The target is a BolA domain-containing protein from the opisthokonts, the group that includes animals and fungi. The chain shown may be only one domain of it.

Target sequence: MVNSEQIEQAIRASLEPVHVEINDLSGGCGQNFDVLIVSQLFKGKTTLARHRLVNSKLKDILKDIHAFTQKSLTPEEWEARSAAKNGTA

The binder is a 94-residue minibinder, and this is the design everything starts from.

Starting binder sequence: SSDSEAFLLRKGGYVIVVYFHLEKVRDKKGIPFYQITALLELEDLRLGRIIKEMRFVKNLPYGTTFAEALKEYEKFVAGLRKFAEKLIAFYVSQ

This is the structural model for those sequences.
């Protein structure tokens, strides 16, 4: 069974994040996760390339879960998104 | 200003991945607007290949702010995730 700590450890070991958010959507069953990963490693990469990079690093974990959402942002994208959500007009 | 994400769903020998992107683009006259795009790929793991591919585009009104665009993007993502759940369930039921 996969838990949030295993996912976080894998992300921090391989993706150089400046920020990570993990939400277990399955009520602790370890089947559905939302993940936000903020890393400079995503600069210049398309969504597909970011997905493939994350999938390759988390391959063993992803085989054991039903649903996985990855939001893979550069620090600049995350700052803009955060500002838009916090200071919305 | 942009946003992106990928949604992976695994069920019954199938995998759906949906790639989402929100970005500011320009029309033919060079006027900027926000565009939401998605690419949905359905793979049959037994065959080892993609058996269905769908593309989605939503152009937001001129003058939409990034904050407004993010709200529309989040609604679009939520709706398409629900669609993907129904789509994979259909293939599993075959």
């Amino acid at each position: 069974m996969v838990n949030s700590e295993q996912i976080e450890q894998a992300i921090r070991a391989s993706l150089e994040p400046v920020h990570v958010e993990i939400n277990d959507l399955s009520g602790g069953c370890g089947q559905n996760f939302d993940v936000l990963i903020v890393s400079q490693l995503f600069k210049g990469k398309t969504t597909l390339a970011r997905h493939r990079l994350v999938n390759s690093k988390l391959k063993d974990i992803l085989k054991d879960i039903h649903a996985f959402t990855q939001k893979s942002l550069t620090p600049e994208e995350w700052e803009a998104r955060s500002a838009a959500k916090n200071g919305t007009a | 200003s942009s946003d992106s994400e990928a949604f992976l769903l695994r069920k019954g020998g199938y995998v759906i991945v949906v790639y989402f992107h929100l970005e500011k683009v320009r029309d033919k006259k060079g006027i900027p607007f926000y565009q939401i795009t998605a690419l949905l790929e359905l793979e049959d793991l037994r065959l080892g290949r993609i058996i269905k591919e769908m593309r989605f585009v939503k152009n937001l009104p001129y003058g939409t702010t990034f904050a407004e665009a993010l709200k529309e993007y989040e609604k679009f993502v939520a709706g398409l995730r629900k669609f993907a759940e129904k789509l994979i369930a259909f293939y599993v039921s075959q």

The site on the target combines an exposed strand edge, A67 to K71, with the H66 loop beside it and helix residues around T47, H51, R52, L62 and K63. R81 sits on another helix near the end of the strand. Much of this surface is basic, with nonpolar patches between the charges. The binder lays its first strand along the target's strand, so that its A6, L8 and R10 make backbone hydrogen bonds with the target's Q70, F68 and H66. Around that core, the binder's D3 and E5 form salt bridges with target K71, its Y19 packs on T47, L48 and H51, and its helix residue R81 reaches target T69. All structures and outcomes here are computed, not measured: each verdict on binding reflects how a structure prediction model scores the interface.

The first variant changes R to W at position 81 and E to K at position 85, both on the binder's helix. It ranks worse than the starting design, which stays the incumbent. The old R81 hydrogen-bonds to target T69 and packs on it, while W81 packs on target A67 instead. E85 only grazes target H66, and K85 finds no steady partner. Swapping a polar contact for a nonpolar one may be part of the cost, though the two edits can't be separated.

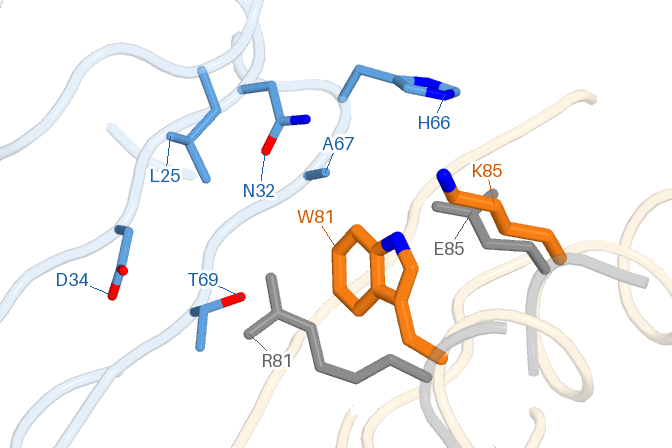
R81W and E85K in the binder, old side chains in gray and new ones in orange, near target residues H66, A67 and T69 in blue. Here and below, any dashes link polar atoms that lie close in one sampled model; only those that persist from model to model count as bonds in the text.

Another variant has D to E at position 3, at the start of the binder's first strand, and K to E at position 58, on a strand away from the target. It is predicted to boost binding by a large margin and becomes the incumbent. E3 keeps both of D3's salt bridges, to target K71 and R81, while the binder's E5 loses its own to K71 and only packs there. Position 58 touches nothing before or after. The contacts don't account for the gain; one possible inference is that removing a positive charge from the binder suits a basic site, even at a distance.

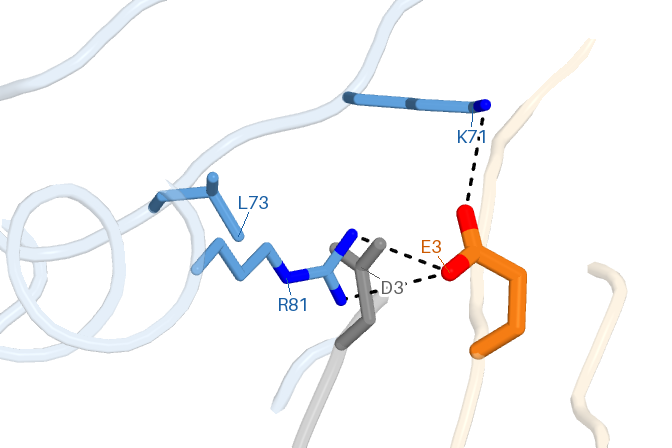
D3E in the binder, with target residues K71, L73 and R81.

Now take S to D at position 2, F to G at position 7 and L to V at position 9. This variant ranks far worse, so the incumbent stays. F7 packs on target A67, but G7 has no side chain to do so and just brushes F68 and T69. L9 packs on target H66, and the shorter V9 makes only slight contact there. D2 loses a faint touch on target R81, and the binder's E3 drops its salt bridge to K71. The likely reason is lost nonpolar surface along the strand, shared between positions 7 and 9 in unknown proportion.

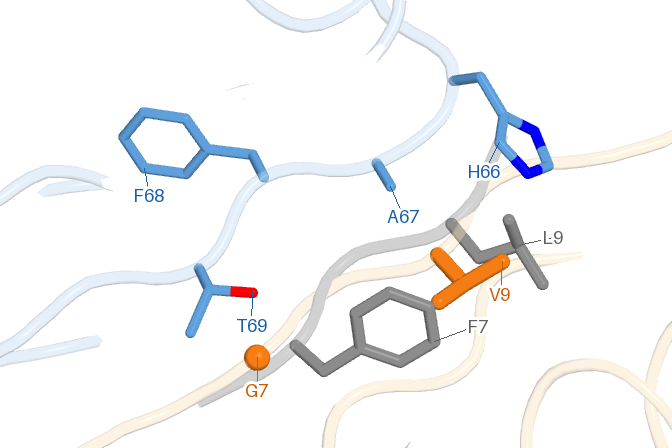
F7G and L9V in the binder, with target residues H66, A67, F68 and T69.

Next come A to R at position 6 and L to F at position 39. Binding is predicted to diminish greatly, and the incumbent holds. A6 sits mid-strand, packed on target H51 and Q70 and paired with Q70 through the backbone; L39 lies at the edge, lightly touching target R52. With both edits the model can't place the binder reliably, so there are no new contacts to read. A long, charged side chain where a small one fits is a plausible cause, but L39F is not ruled out.

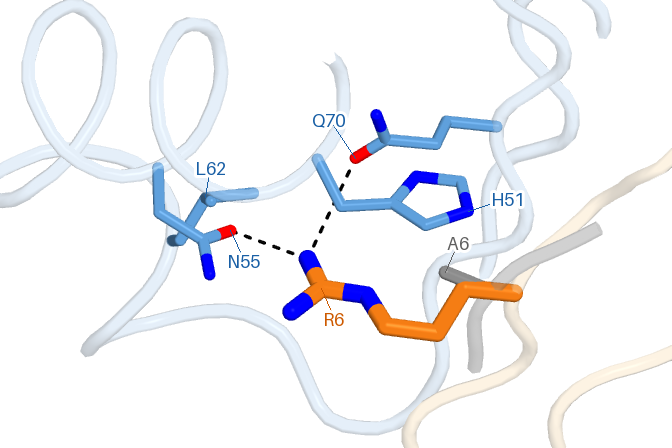
A6R in the binder, with target residues H51, N55, L62 and Q70.

The following variant puts three edits on the first strand: S to N at position 4, A to I at position 6 and L to K at position 8. It ranks far worse and is dropped. In the incumbent, S4 packs on target T47, A6 on H51 and Q70, and L8 pairs with F68 through the backbone. Again the model finds no dependable placement. Extra bulk at position 6 may be a problem, as it may be with arginine there, but any of the three edits could be responsible.

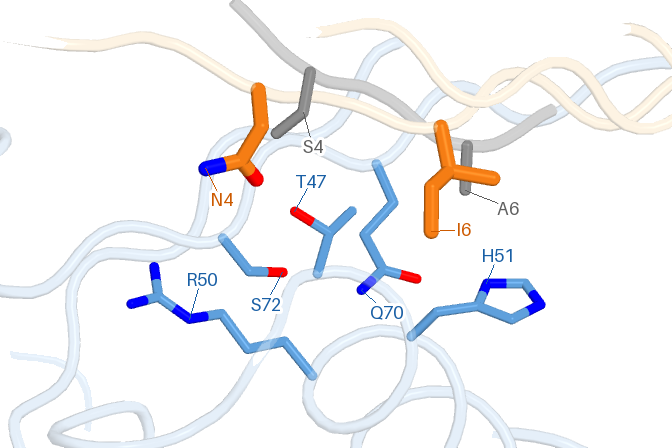
S4N and A6I in the binder, with target residues T47, R50, H51, Q70 and S72.

Two leucines arrive together in S to L at position 4 and F to L at position 7. The result is a much lower predicted rank, and the incumbent is unchanged. S4 rests on target T47 and F7 on target A67, but the modelled pose of the variant is too uncertain to show what replaces them. Leucine is bulkier and greasier than serine, and it lacks phenylalanine's aromatic ring, so either swap might hurt.

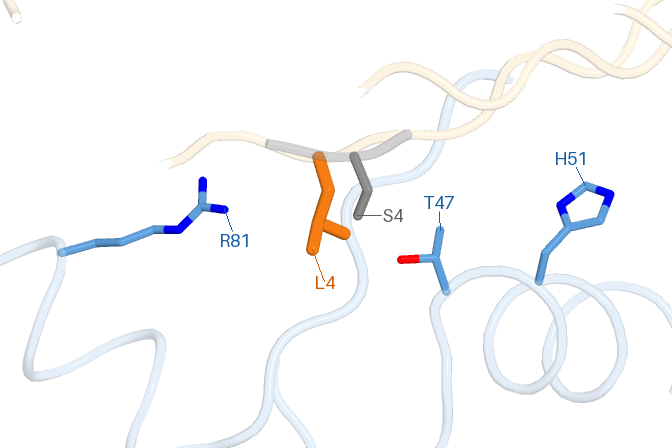
S4L in the binder, with target residues T47, H51 and R81.

Here E goes to D at position 3 and R to K at position 81. The variant ranks about level with the incumbent, which is kept. D3 holds the same salt bridges to target K71 and R81, and K81 keeps both the hydrogen bond to target T69 and the packing on it. Elsewhere, the binder's E5 regains a salt bridge to K71 while its E41 loses one to target R52. Each edit preserves its residue's charge, which probably explains the near tie.

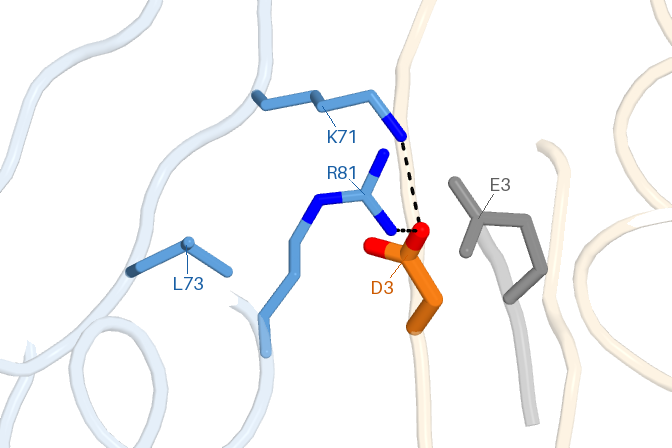
E3D in the binder, with target residues K71, L73 and R81.

A to N at position 6 pairs with R to H at position 81 in the next variant. It is predicted to diminish binding strongly, leaving the incumbent in place. N6 retains the backbone pairing and packing with target Q70 but no longer packs on H51. H81 merely brushes target T69, without the hydrogen bond. The binder's S4 and E41 also lose their contacts with T47 and R52, although L8 now packs on H51 and E85 on H66. Histidine's shorter reach is one plausible reason, but the asparagine may matter as much.

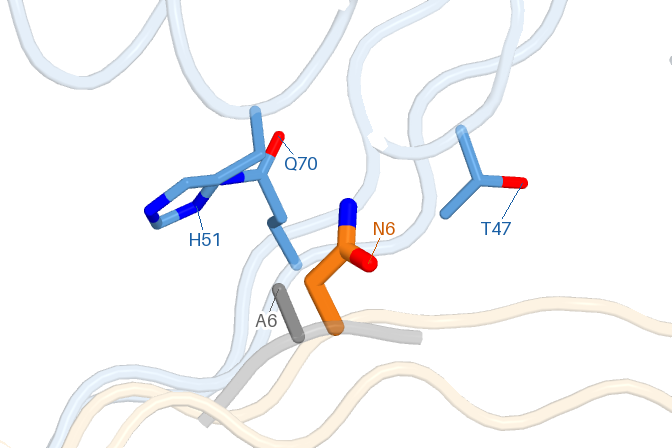
A6N in the binder, with target residues T47, H51 and Q70.

With E to R at position 3 and L to I at position 8, the variant ranks far worse, and the incumbent carries on. E3 bridges to target K71 and R81, whereas R3 sits against R81 with the same charge. I8 keeps the backbone pairing with target F68 and even adds packing on F68 and H51, and the binder's R10 now packs on L62. Repulsion at position 3 is the natural inference, since the contacts at position 8 increase.

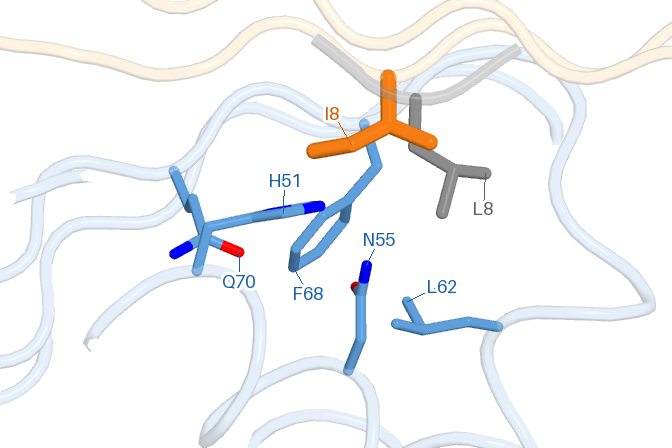
L8I in the binder, with target residues H51, N55, L62, F68 and Q70.

Consider S to Q at position 4 with E to Y at position 41. Predicted binding falls sharply, and the incumbent remains. Q4 looks good on paper: it still packs on target T47, and its side chain adds hydrogen bonds to H51 and to the backbone of S72. Y41 finds no steady partner where E41 had a salt bridge to target R52. That loss alone is a weak explanation, because the variant with D3 and K81 lost the same bridge and ranked level. The contacts leave this result unexplained.

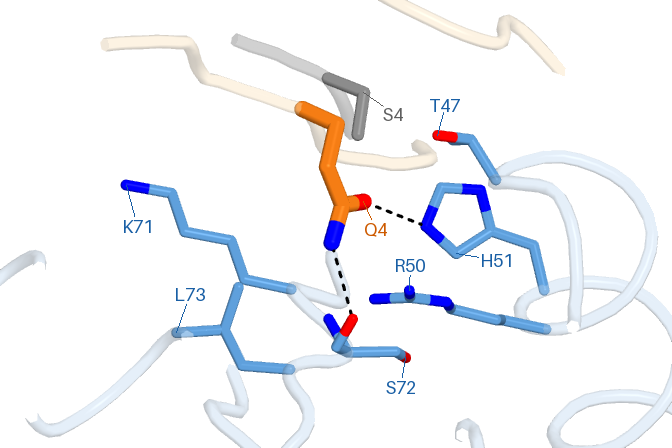
S4Q in the binder, with target residues T47, R50, H51, K71, S72 and L73.

E to D at position 3 returns, this time with L to V at position 8. The variant ranks far worse, and the incumbent stands. D3 keeps both salt bridges and also packs on target K71, and V8 keeps the backbone pairing with F68. E5 bridges to K71 again, Y19 packs on T47 and F66 on A80, while E41 loses R52. As D3 was tolerated alongside K81, suspicion falls on V8, perhaps because valine is smaller than leucine, but the contacts don't show it.

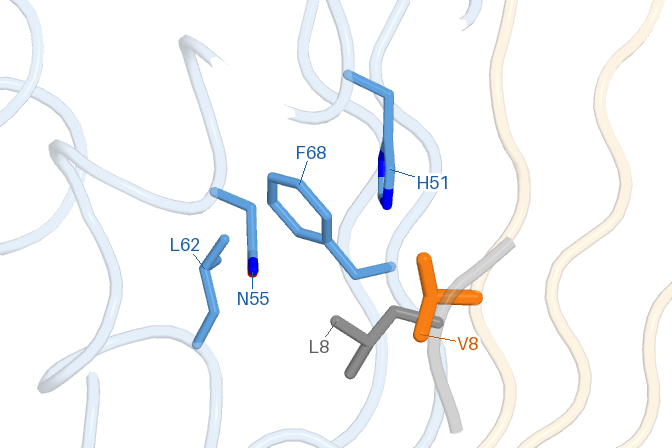
L8V in the binder, with target residues H51, N55, L62 and F68.

The next pair is S to V at position 2 and S to Y at position 4. This one ranks worse, though not drastically, and the incumbent is retained. V2 loses the faint touch that S2 has on target R81. Y4 still packs on target T47 and adds L73, so its contacts grow while the ranking drops. Nothing in the contacts explains that.

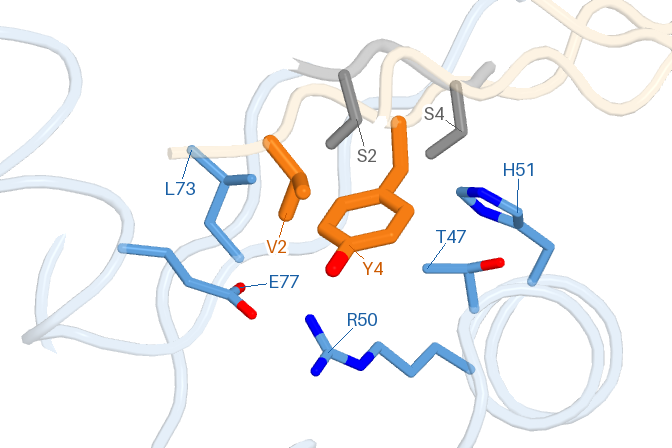
S2V and S4Y in the binder, with target residues T47, R50, H51, L73 and E77.

S to D at position 2 and L to K at position 8 form another variant, and it is predicted to diminish binding by a wide margin. The incumbent is not replaced. D2 brushes target R81 just as S2 does, and K8 keeps the backbone pairing with target F68. The binder's E3 loses its salt bridge to K71. Putting a positive charge in leucine's place, on a site already rich in basic residues, is a reasonable suspect.

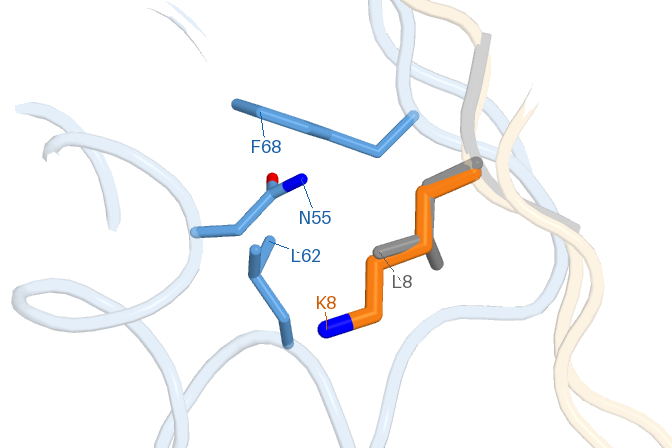
L8K in the binder, with target residues N55, L62 and F68.

Three strand edits follow: E to D at position 5, A to G at position 6 and R to F at position 10. The variant ranks far worse and goes no further. D5 packs on target K71 and gains a salt bridge to it. G6 keeps the backbone pairing with Q70 but loses the packing on H51 and Q70. F10 still packs on target K63 and pairs with H66, but R10's side-chain hydrogen bond to the backbone of L62 is gone. New contacts from L8, L9 and Y19 to N55, A67 and R52 don't rescue the ranking. Phenylalanine can't make that side-chain hydrogen bond, which may contribute.

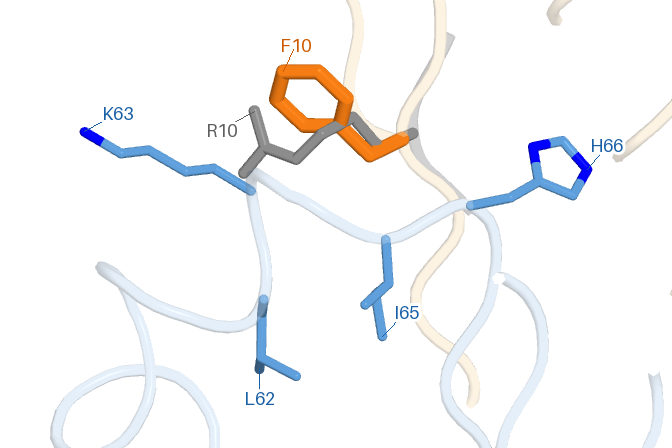
R10F in the binder, with target residues L62, K63, I65 and H66.

In the next variant, E becomes Q at position 5, R becomes V at position 10 and E becomes Q at position 41. It ranks far worse, and the incumbent keeps its place. E5 packs on target K71, R10 contacts L62, K63 and H66, and E41 bridges to R52; none of this can be traced in the variant, whose pose is unreliable. Neutralizing two acids that face basic residues is a fair suspect, as is losing the arginine.

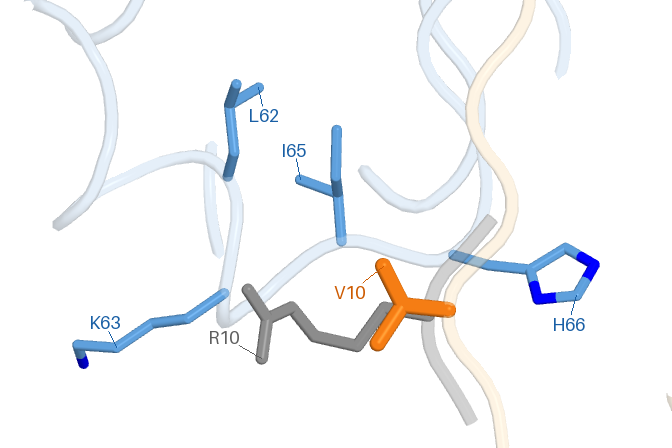
R10V in the binder, with target residues L62, K63, I65 and H66.

E to A at position 3 comes with L to V at position 39. Predicted binding drops heavily, and the incumbent is untouched. A3 has no charge to offer, so both salt bridges vanish and only a light touch on target R81 is left. V39 loses L39's slight contact with R52. E5 picks up a salt bridge to K71 and F66 packs on A84, evidently without making up the difference. The missing negative charge at position 3 is the likeliest reason.

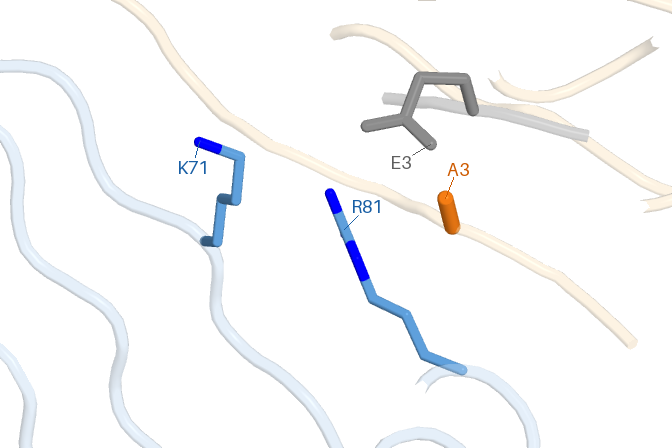
E3A in the binder, with target residues K71 and R81.

This variant combines H to K at position 21, A to S at position 78 and R to K at position 81. It ranks better, and all three edits carry forward in a new incumbent. H21 packs on target T47, which K21 barely reaches. Position 78 has no steady contact either way. K81 keeps the hydrogen bond to target T69 but not the packing. Direct contacts shrink slightly, so they don't explain the gain, and no single edit can claim it.

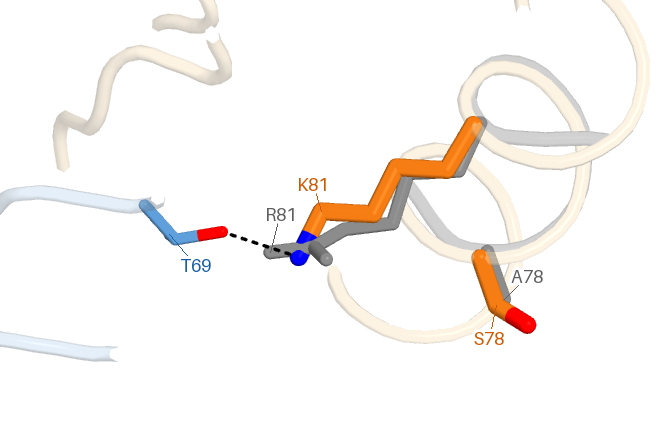
A78S and R81K in the binder, with target residue T69.

Two more helix edits come together: E to N at position 74 and F to Y at position 90. The variant is predicted to boost binding and replaces the incumbent. Neither position has a steady target contact before or after. The one recorded shift is at the binder's R10, whose side chain now hydrogen-bonds to the backbone of target L62 instead of K63. The cause remains open; both edits place polar, uncharged groups off the interface, which may suit the binder itself.

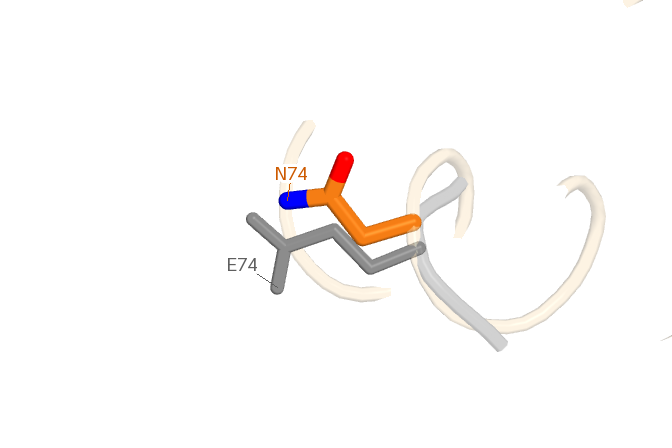
E74N in the binder, with no target residue close enough to be drawn.

That variant is the overall best. It ranks far better than the starting design, and the model places it with confidence.

Final binder sequence: SSESEAFLLRKGGYVIVVYFKLEKVRDKKGIPFYQITALLELEDLRLGRIIKEMRFVENLPYGTTFAEALKEYNKFVSGLKKFAEKLIAYYVSQ

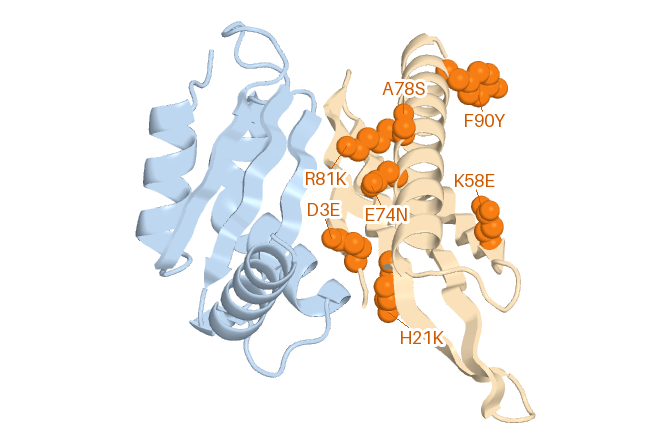
The whole final complex, target in pale blue and binder in pale orange, with side chains that differ from the start shown as orange spheres.

Taken together, the predictions favor a binder that pairs its first strand with the target's exposed strand and keeps that strand nearly intact. Position 3 wants an acid facing target K71 and R81: aspartate can serve, while alanine and arginine both appear in much weaker variants. Position 5 also seems to suit an acid near K71, though it was only changed in groups. Position 6 favors alanine; arginine, isoleucine, asparagine and glycine all come with large losses, always in company. Position 8 favors leucine over lysine, isoleucine or valine, even when the backbone pairing survives. Serine at 4, phenylalanine at 7, leucine at 9 and arginine at 10 are best left alone, with the same caveat about shared edits.

On the helix, position 81 wants a basic side chain that can hydrogen-bond to target T69. Arginine and lysine both do, while histidine and tryptophan appear in weaker variants. Glutamate at 41 is a sensible partner for target R52, but its salt bridge can disappear without a predicted penalty.

Avoid adding positive charge where the binder faces the basic patch, and avoid bulk at position 6. Don't judge a design by counting contacts, either: glutamine and tyrosine at position 4 gain some and still rank lower, while edits at 58, 74, 78 and 90, which touch nothing on the target, belong to variants that rank higher.